The target was a monooxygenase from Actinorhabdospora filicis.

Target sequence: MRLFPTGVALLTTGSGENASAMTLNSLVSVSLSPPRVLIGVQRSSRTHAVLTREGSFSLNLLAAHQGPLARLFSSRDKPGGADLELYVERHHLHGRPCDVLPGGLAALGCDVEAVFDADDHDLLLGRVRVRVPGASGADPLVFHRGHLGGTVRHG

Starting minibinder sequence: MTTLRPSPKMRRLFRRYLRRNKRLAEAGARAFGLDPDELSEDGLLFIALAASYQMGEGKRGVEYLLDAIASGEDDVDEEELERAFAAD

Every structure and every change in binding described here was computed, not measured.

## Variant 1: T3Y and G28L

In the starting design, the first reference, binder Thr3 only grazed target Val115, and binder Gly28 only grazed target Phe4. Together, the replacements likely made a tighter binder, and this variant became the reference. Tyr3 lay against target Val115, Phe116, Asp117 and Asp122, hydrogen-bonding to the last, while Leu28 met target Phe4 and Val28. Both larger side chains plausibly covered unused surface, though their contributions could not be separated.

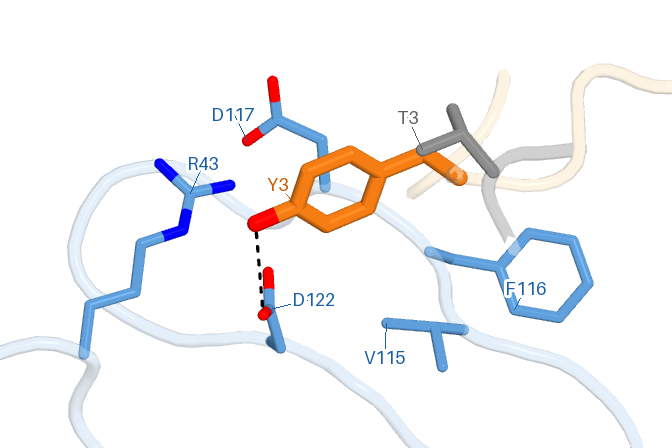
T3Y beside target Arg43, Val115, Phe116, Asp117 and Asp122, with the old side chain gray, the new one orange and target residues blue. Here and below, any dashes link polar atoms that lie close in one sampled model; only those that persist from model to model count as bonds in the text.

## Variant 2: L39F and V62N

Binder Leu39 rested on target Ala118, and binder Val62 brushed target Val30. This pair was expected to weaken binding greatly. No reliable bound arrangement emerged, so there were no new contacts to inspect. The ring may have been too bulky, or the polar asparagine may have unsettled a nonpolar spot.

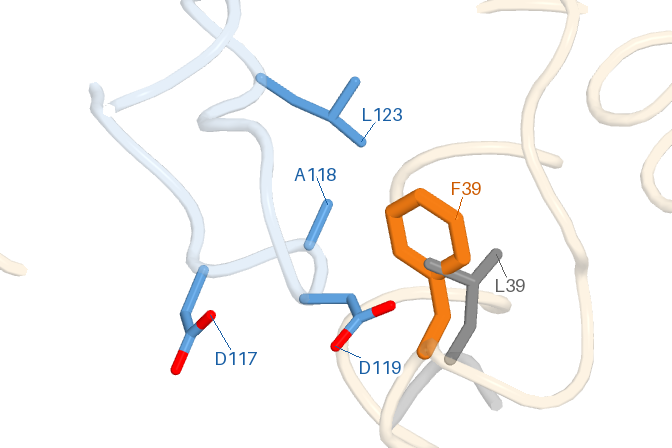
L39F overlaid on the earlier pose, near target Asp117, Ala118, Asp119 and Leu123.

## Variant 3: M1K and A50D

Binder Met1 contacted target Thr52, Gly55, Val112 and Val115, while binder Ala50 sat at the edge of contact with target Val28, Val30 and Leu38. When modeled, the replacements appeared to impair binding severely. The binder could not be placed with confidence. Each brought a charge to largely nonpolar surroundings, where shedding water is costly, so either could have been responsible.

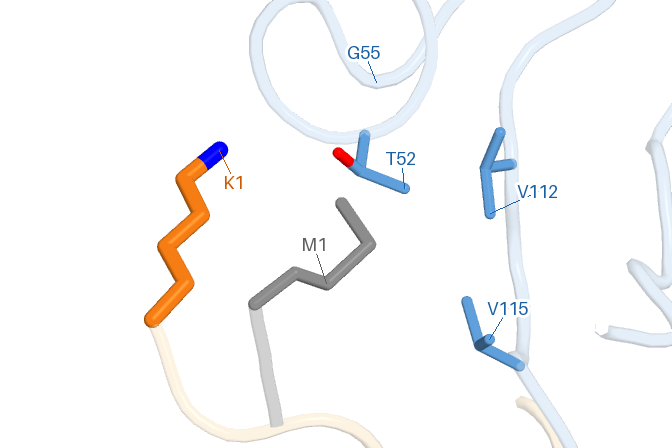
M1K overlaid on the earlier pose, near target Thr52, Gly55, Val112 and Val115.

## Variant 4: L4T

Binder Leu4 made a backbone-to-backbone hydrogen bond with target Val115 and leaned on target Phe116. The L4T variant looked like an improvement in the prediction and became the reference. Thr4 kept the same contacts, so these did not explain the gain. Threonine branches close to the backbone and may have favored the extended shape needed to pair with a target strand.

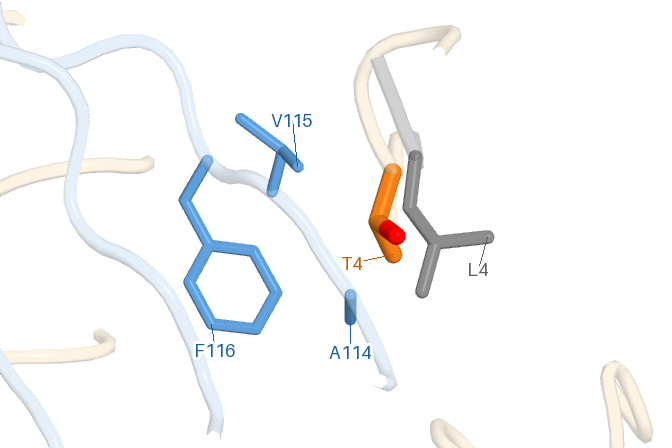
L4T beside target Ala114, Val115 and Phe116.

## Variant 5: L28M

Binder Leu28 lay against target Phe4. According to the prediction, L28M made the binder no better or worse at holding the target, and the reference stayed. Met28 reached the same ring, suggesting that either sizable nonpolar side chain could serve.

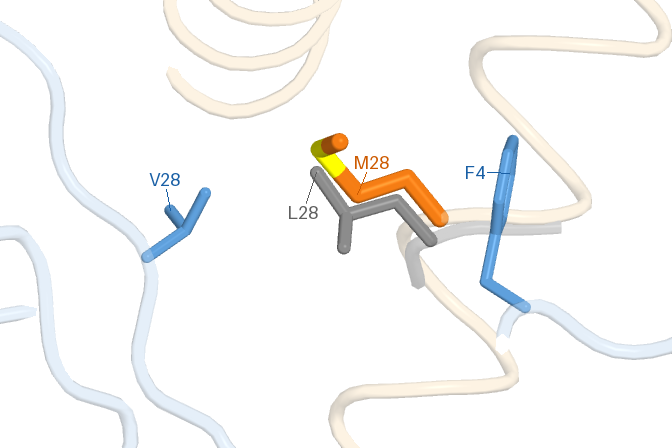
L28M beside target Phe4 and Val28.

## Variant 6: I47M and A70E

Binder Ile47 touched target Leu123, and binder Ala70 touched target Glu113. These replacements likely made a much looser binder than the reference. Met47 still met Leu123, and Glu70 formed a salt bridge with target Arg36. However, binder Glu63 lost target Ser31 and Leu32, and binder Leu66 lost target Leu125. The new charge pair apparently did not make up for disturbed contacts nearby.

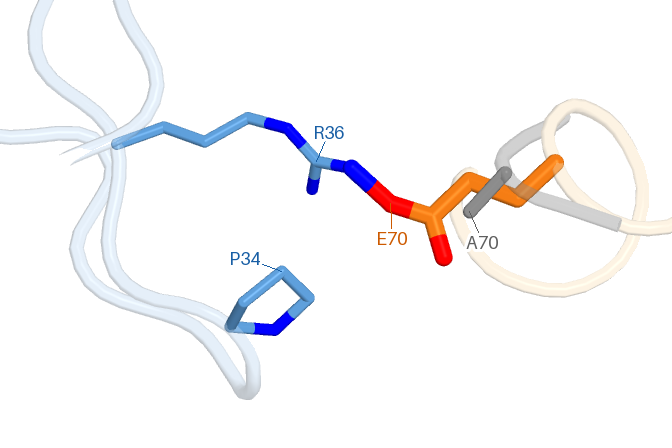
A70E near target Pro34 and Arg36, with the old binder overlaid on the new pose.

## Variant 7: T4S and F32N

Binder Thr4 paired with target Val115 and touched Phe116; binder Phe32 nestled among target Ser26, Leu27, Val28, Ile39, Gly40 and Leu123. The expectation for this variant was far weaker binding. The binder shifted, with Ser4 bonding to the backbone of target Glu113 and Val115 but leaving Phe116, and Asn32 making only glancing contacts. Losing the well-embedded ring was a plausible cause, although the serine may have contributed.

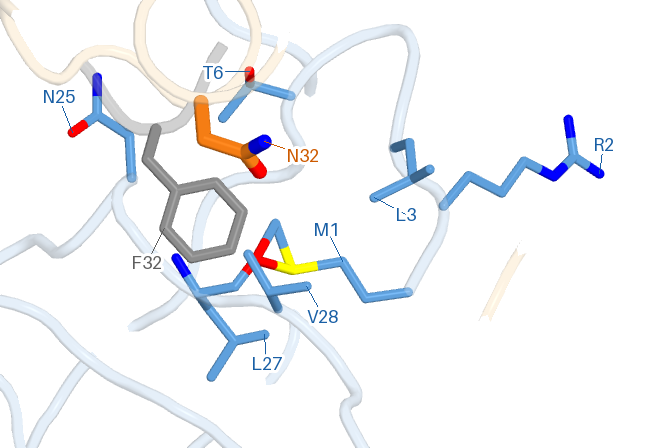
F32N near target Leu3, Thr6, Asn25, Leu27 and Val28, with the old binder overlaid on the new pose.

## Variant 8: L34M

Binder Leu34 rested against target His121. In the model, L34M appeared to leave binding essentially unaffected, and it was not kept. Met34 additionally reached target Leu123, while binder Phe32 lost target Ile39, so the gain and loss may have canceled.

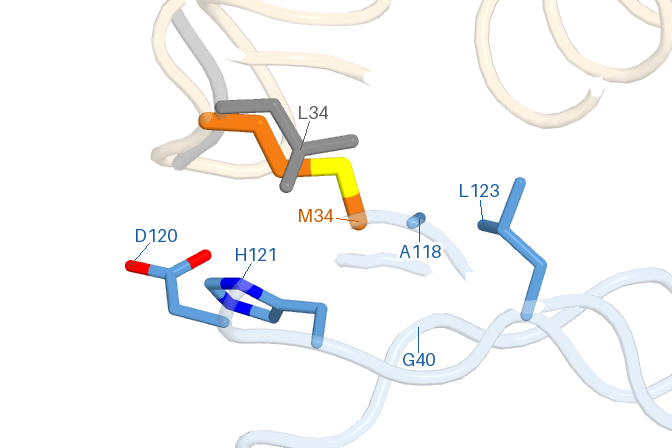
L34M beside target Ala118, Asp120, His121 and Leu123.

## Variant 9: E38Q

Binder Glu38 sat close to target Asp119, another negative charge. Computationally, E38Q looked like a wash, and the reference was retained. Gln38 removed the like-charge pairing but scarcely reached Asp119. Water may already have screened much of the repulsion.

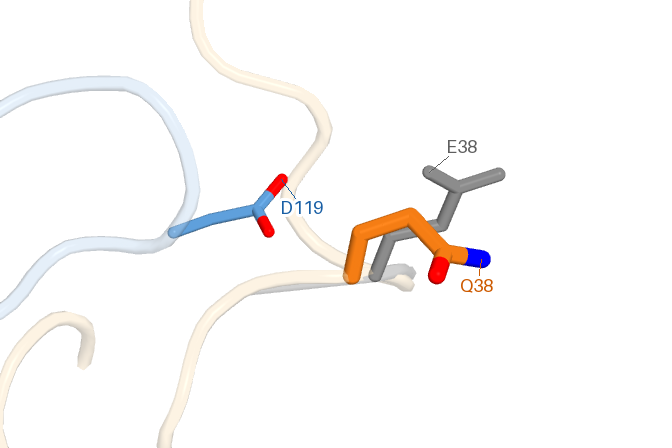
E38Q beside target Asp119.

## Variant 10: A31N and A70R

Binder Ala31 lay on target Phe4, and binder Ala70 on target Glu113. The prediction had this variant holding the target far less well. Asn31 hydrogen-bonded to the backbone of Phe4, and Arg70 formed a salt bridge with Glu113 but also approached the positive target Arg36. With opposite target charges flanking binder position 70, a long side chain of either sign may have been awkward, though neither was tested alone.

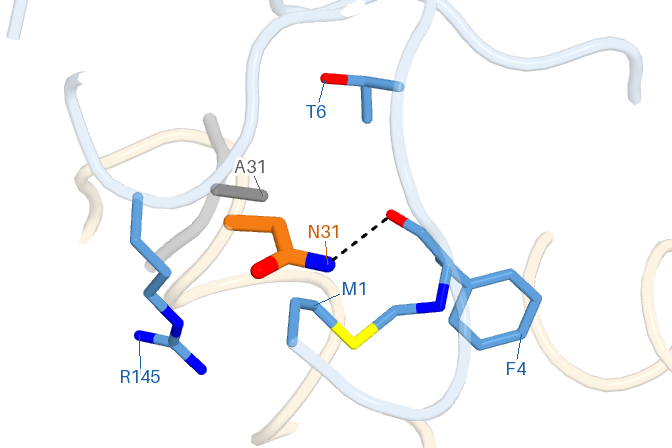
A31N beside target Met1, Phe4, Thr6 and Arg145.

## Variant 11: I69T

Binder Ile69 pressed against target Phe116. I69T likely made the binder much looser than the reference. Thr69 still touched the ring, but the pose moved and binder Met1 lost target Val112. The smaller, more polar side chain perhaps gave poorer support to the packing here.

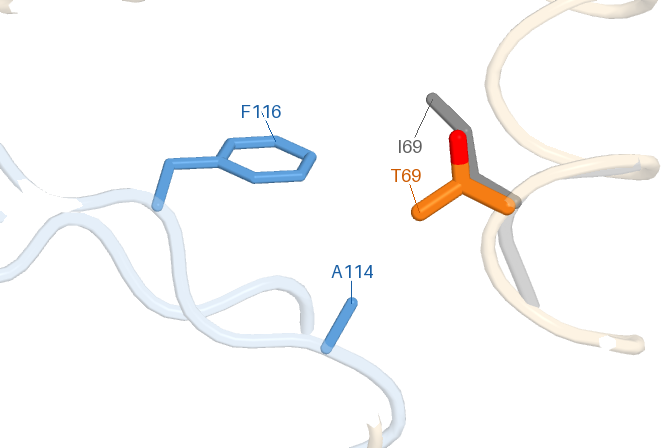
I69T beside target Ala114 and Phe116.

## Variant 12: L28A and L34M

Binder Leu28 covered target Phe4, and binder Leu34 met target His121. Together, the replacements were expected to weaken binding sharply. Met34 retained His121, but Ala28 had no lasting contact, and binder Phe32 lost target Gly40 and Leu123. Since L34M alone had been neutral, shortening binder residue 28 was the probable cause.

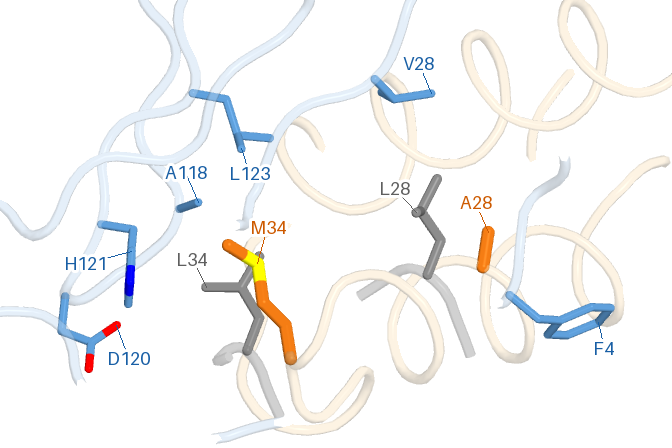
L34M and L28A near target Phe4, Val28, Ala118, His121 and Leu123.

## Variant 13: F32E and L66P

Binder Phe32 occupied its site around target Leu27, Val28 and Leu123, while binder Leu66 touched target Val30 and Leu125. Modeling suggested that the replacements badly impaired binding. No trustworthy complex resulted. Glutamate put a charge in a mostly nonpolar site, and proline can break a helix; either might have sufficed.

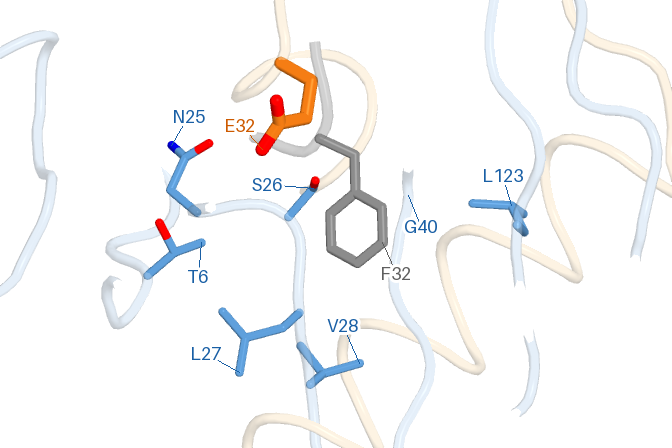
F32E overlaid on the earlier pose, near target Ser26, Leu27, Val28, Gly40 and Leu123.

## Variant 14: F32S and L66I

The same two binder residues, Phe32 by target Val28 and Leu66 by target Val30, received different replacements. This variant looked like a large step backward in the prediction. Its placement on the target was again uncertain. Isoleucine is the gentler change, so suspicion fell on losing Phe32, as in the other variants that made this position polar.

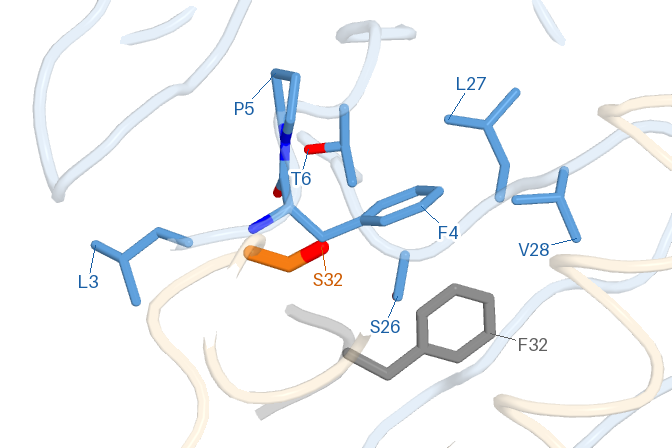
F32S overlaid on the earlier pose, near target Phe4, Ser26, Leu27 and Val28.

## Variant 15: G43T and I47L

Binder Gly43 hardly reached target Asp117, Ala118 and Leu123, and binder Ile47 rested on Leu123. According to the prediction, the pair made the binder far better at holding the target, and this variant became the reference. Thr43 hydrogen-bonded to the backbone of Asp117, taking over from binder Ser40, while Leu47 kept Leu123. Binder Thr4 gained contact with target Ala114 and another bond to Val115, and binder Leu28 reached target Val28, although binder Ile69 left target Phe116. The two replacements may jointly have seated the binder more snugly.

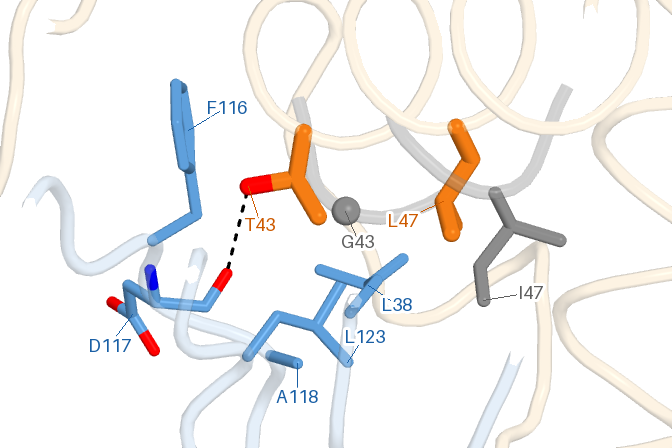
G43T and I47L beside target Leu38, Phe116, Asp117, Ala118 and Leu123.

## Variant 16: T4R

Binder Thr4 touched target Ala114 and Phe116 and bonded to the backbone of Val115 through both backbone and side chain. T4R likely made a looser binder than the reference. Arg4 kept the packing and backbone pairing but lacked the side-chain bond, and binder Pro6 lost Phe116. A short, branched side chain again seemed to suit this strand edge.

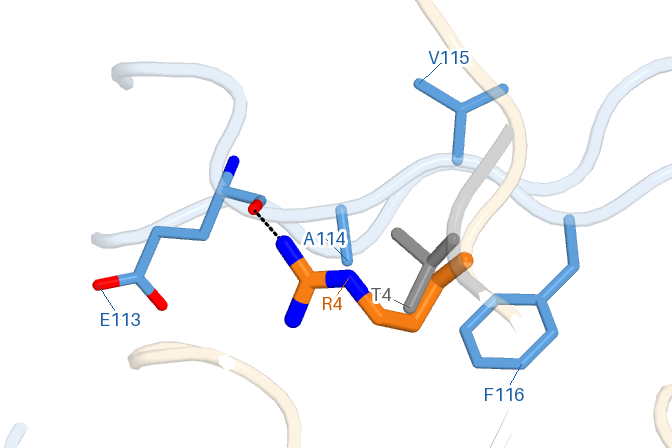
T4R beside target Glu113, Ala114, Val115 and Phe116.

## Variant 17: Y17F and L34I

Binder Tyr17 had no persistent target contact, while binder Leu34 touched target Ala118 and His121. The replacements were expected to weaken binding. Phe17 remained out of contact and Ile34 kept both partners, so their own contacts offered no explanation. The effect may have been indirect, as binder Pro6 lost target Phe116 and binder Leu28 lost target Val28.

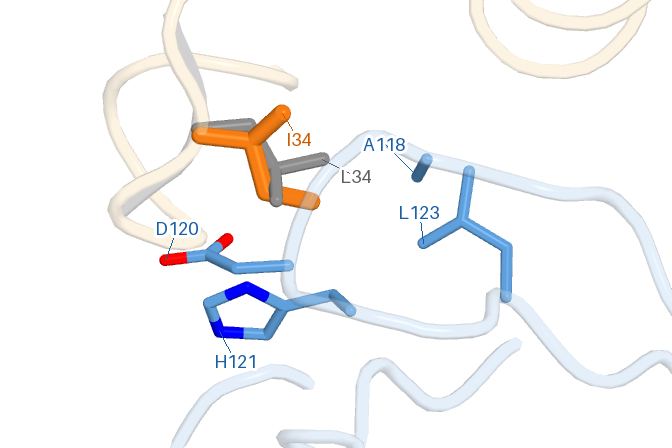
L34I beside target Ala118, Asp120, His121 and Leu123.

## Variant 18: T2P

Binder Thr2 only skimmed target Val115. As modeled, T2P appeared to leave binding about the same, and it was not kept. Pro2 was equally peripheral, which probably explained the tolerance.

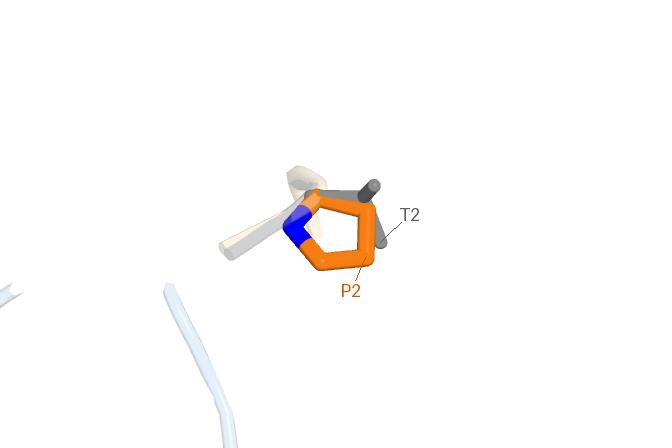
T2P, with no target residue near enough to be drawn.

## The resulting design and what the target favored

The best design was variant 15, carrying T3Y, L4T, G28L, G43T and I47L. It had a confidently modeled interface and was predicted to bind far better than the start.

Final sequence: MTYTRPSPKMRRLFRRYLRRNKRLAEALARAFGLDPDELSEDTLLFLALAASYQMGEGKRGVEYLLDAIASGEDDVDEEELERAFAAD

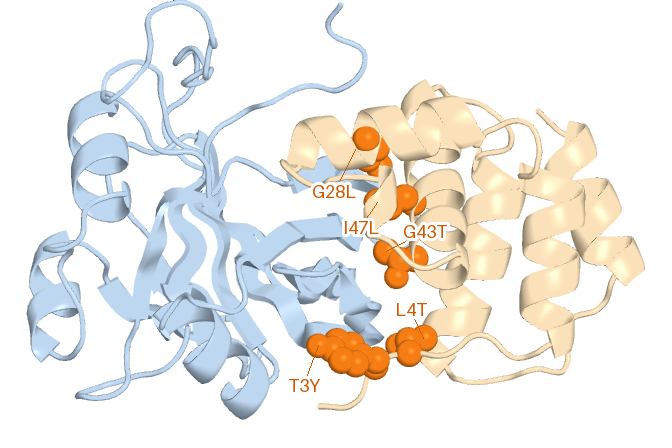
The whole final complex, with the target pale blue, the binder pale orange and side chains that differ from the start as orange spheres.

The predictions favored broad nonpolar coverage of the target's strands. On the binder, that meant aromatic Phe32 in the site around target Leu27, Val28 and Leu123, and leucine or methionine at position 28 against target Phe4. Binder Leu47 lay on target Leu123, and isoleucine was preferred to threonine at binder position 69. Binder Phe46 and Leu66 added packing on target Leu125, though neither was tested alone.

Along target Val115 to Asp117, the predictions favored a large aromatic at binder position 3, introduced alongside Leu28, and threonines at 4 and 43, the latter introduced with Leu47. Both threonines bonded to the target's backbone. Binder Tyr53, Gln54 and Glu63 supplied further bonds to that backbone, and binder Asp67 paired with target Arg36, but none of these was varied.

The predictions argued against shrinking binder residue 28 and against arginine at 4. From paired replacements only, they also disfavored polar residues at 32 and charges at 1, 50 or 70. Binder positions 2 and 38 tolerated the changes tried, and a new salt bridge was no guarantee of better predicted binding.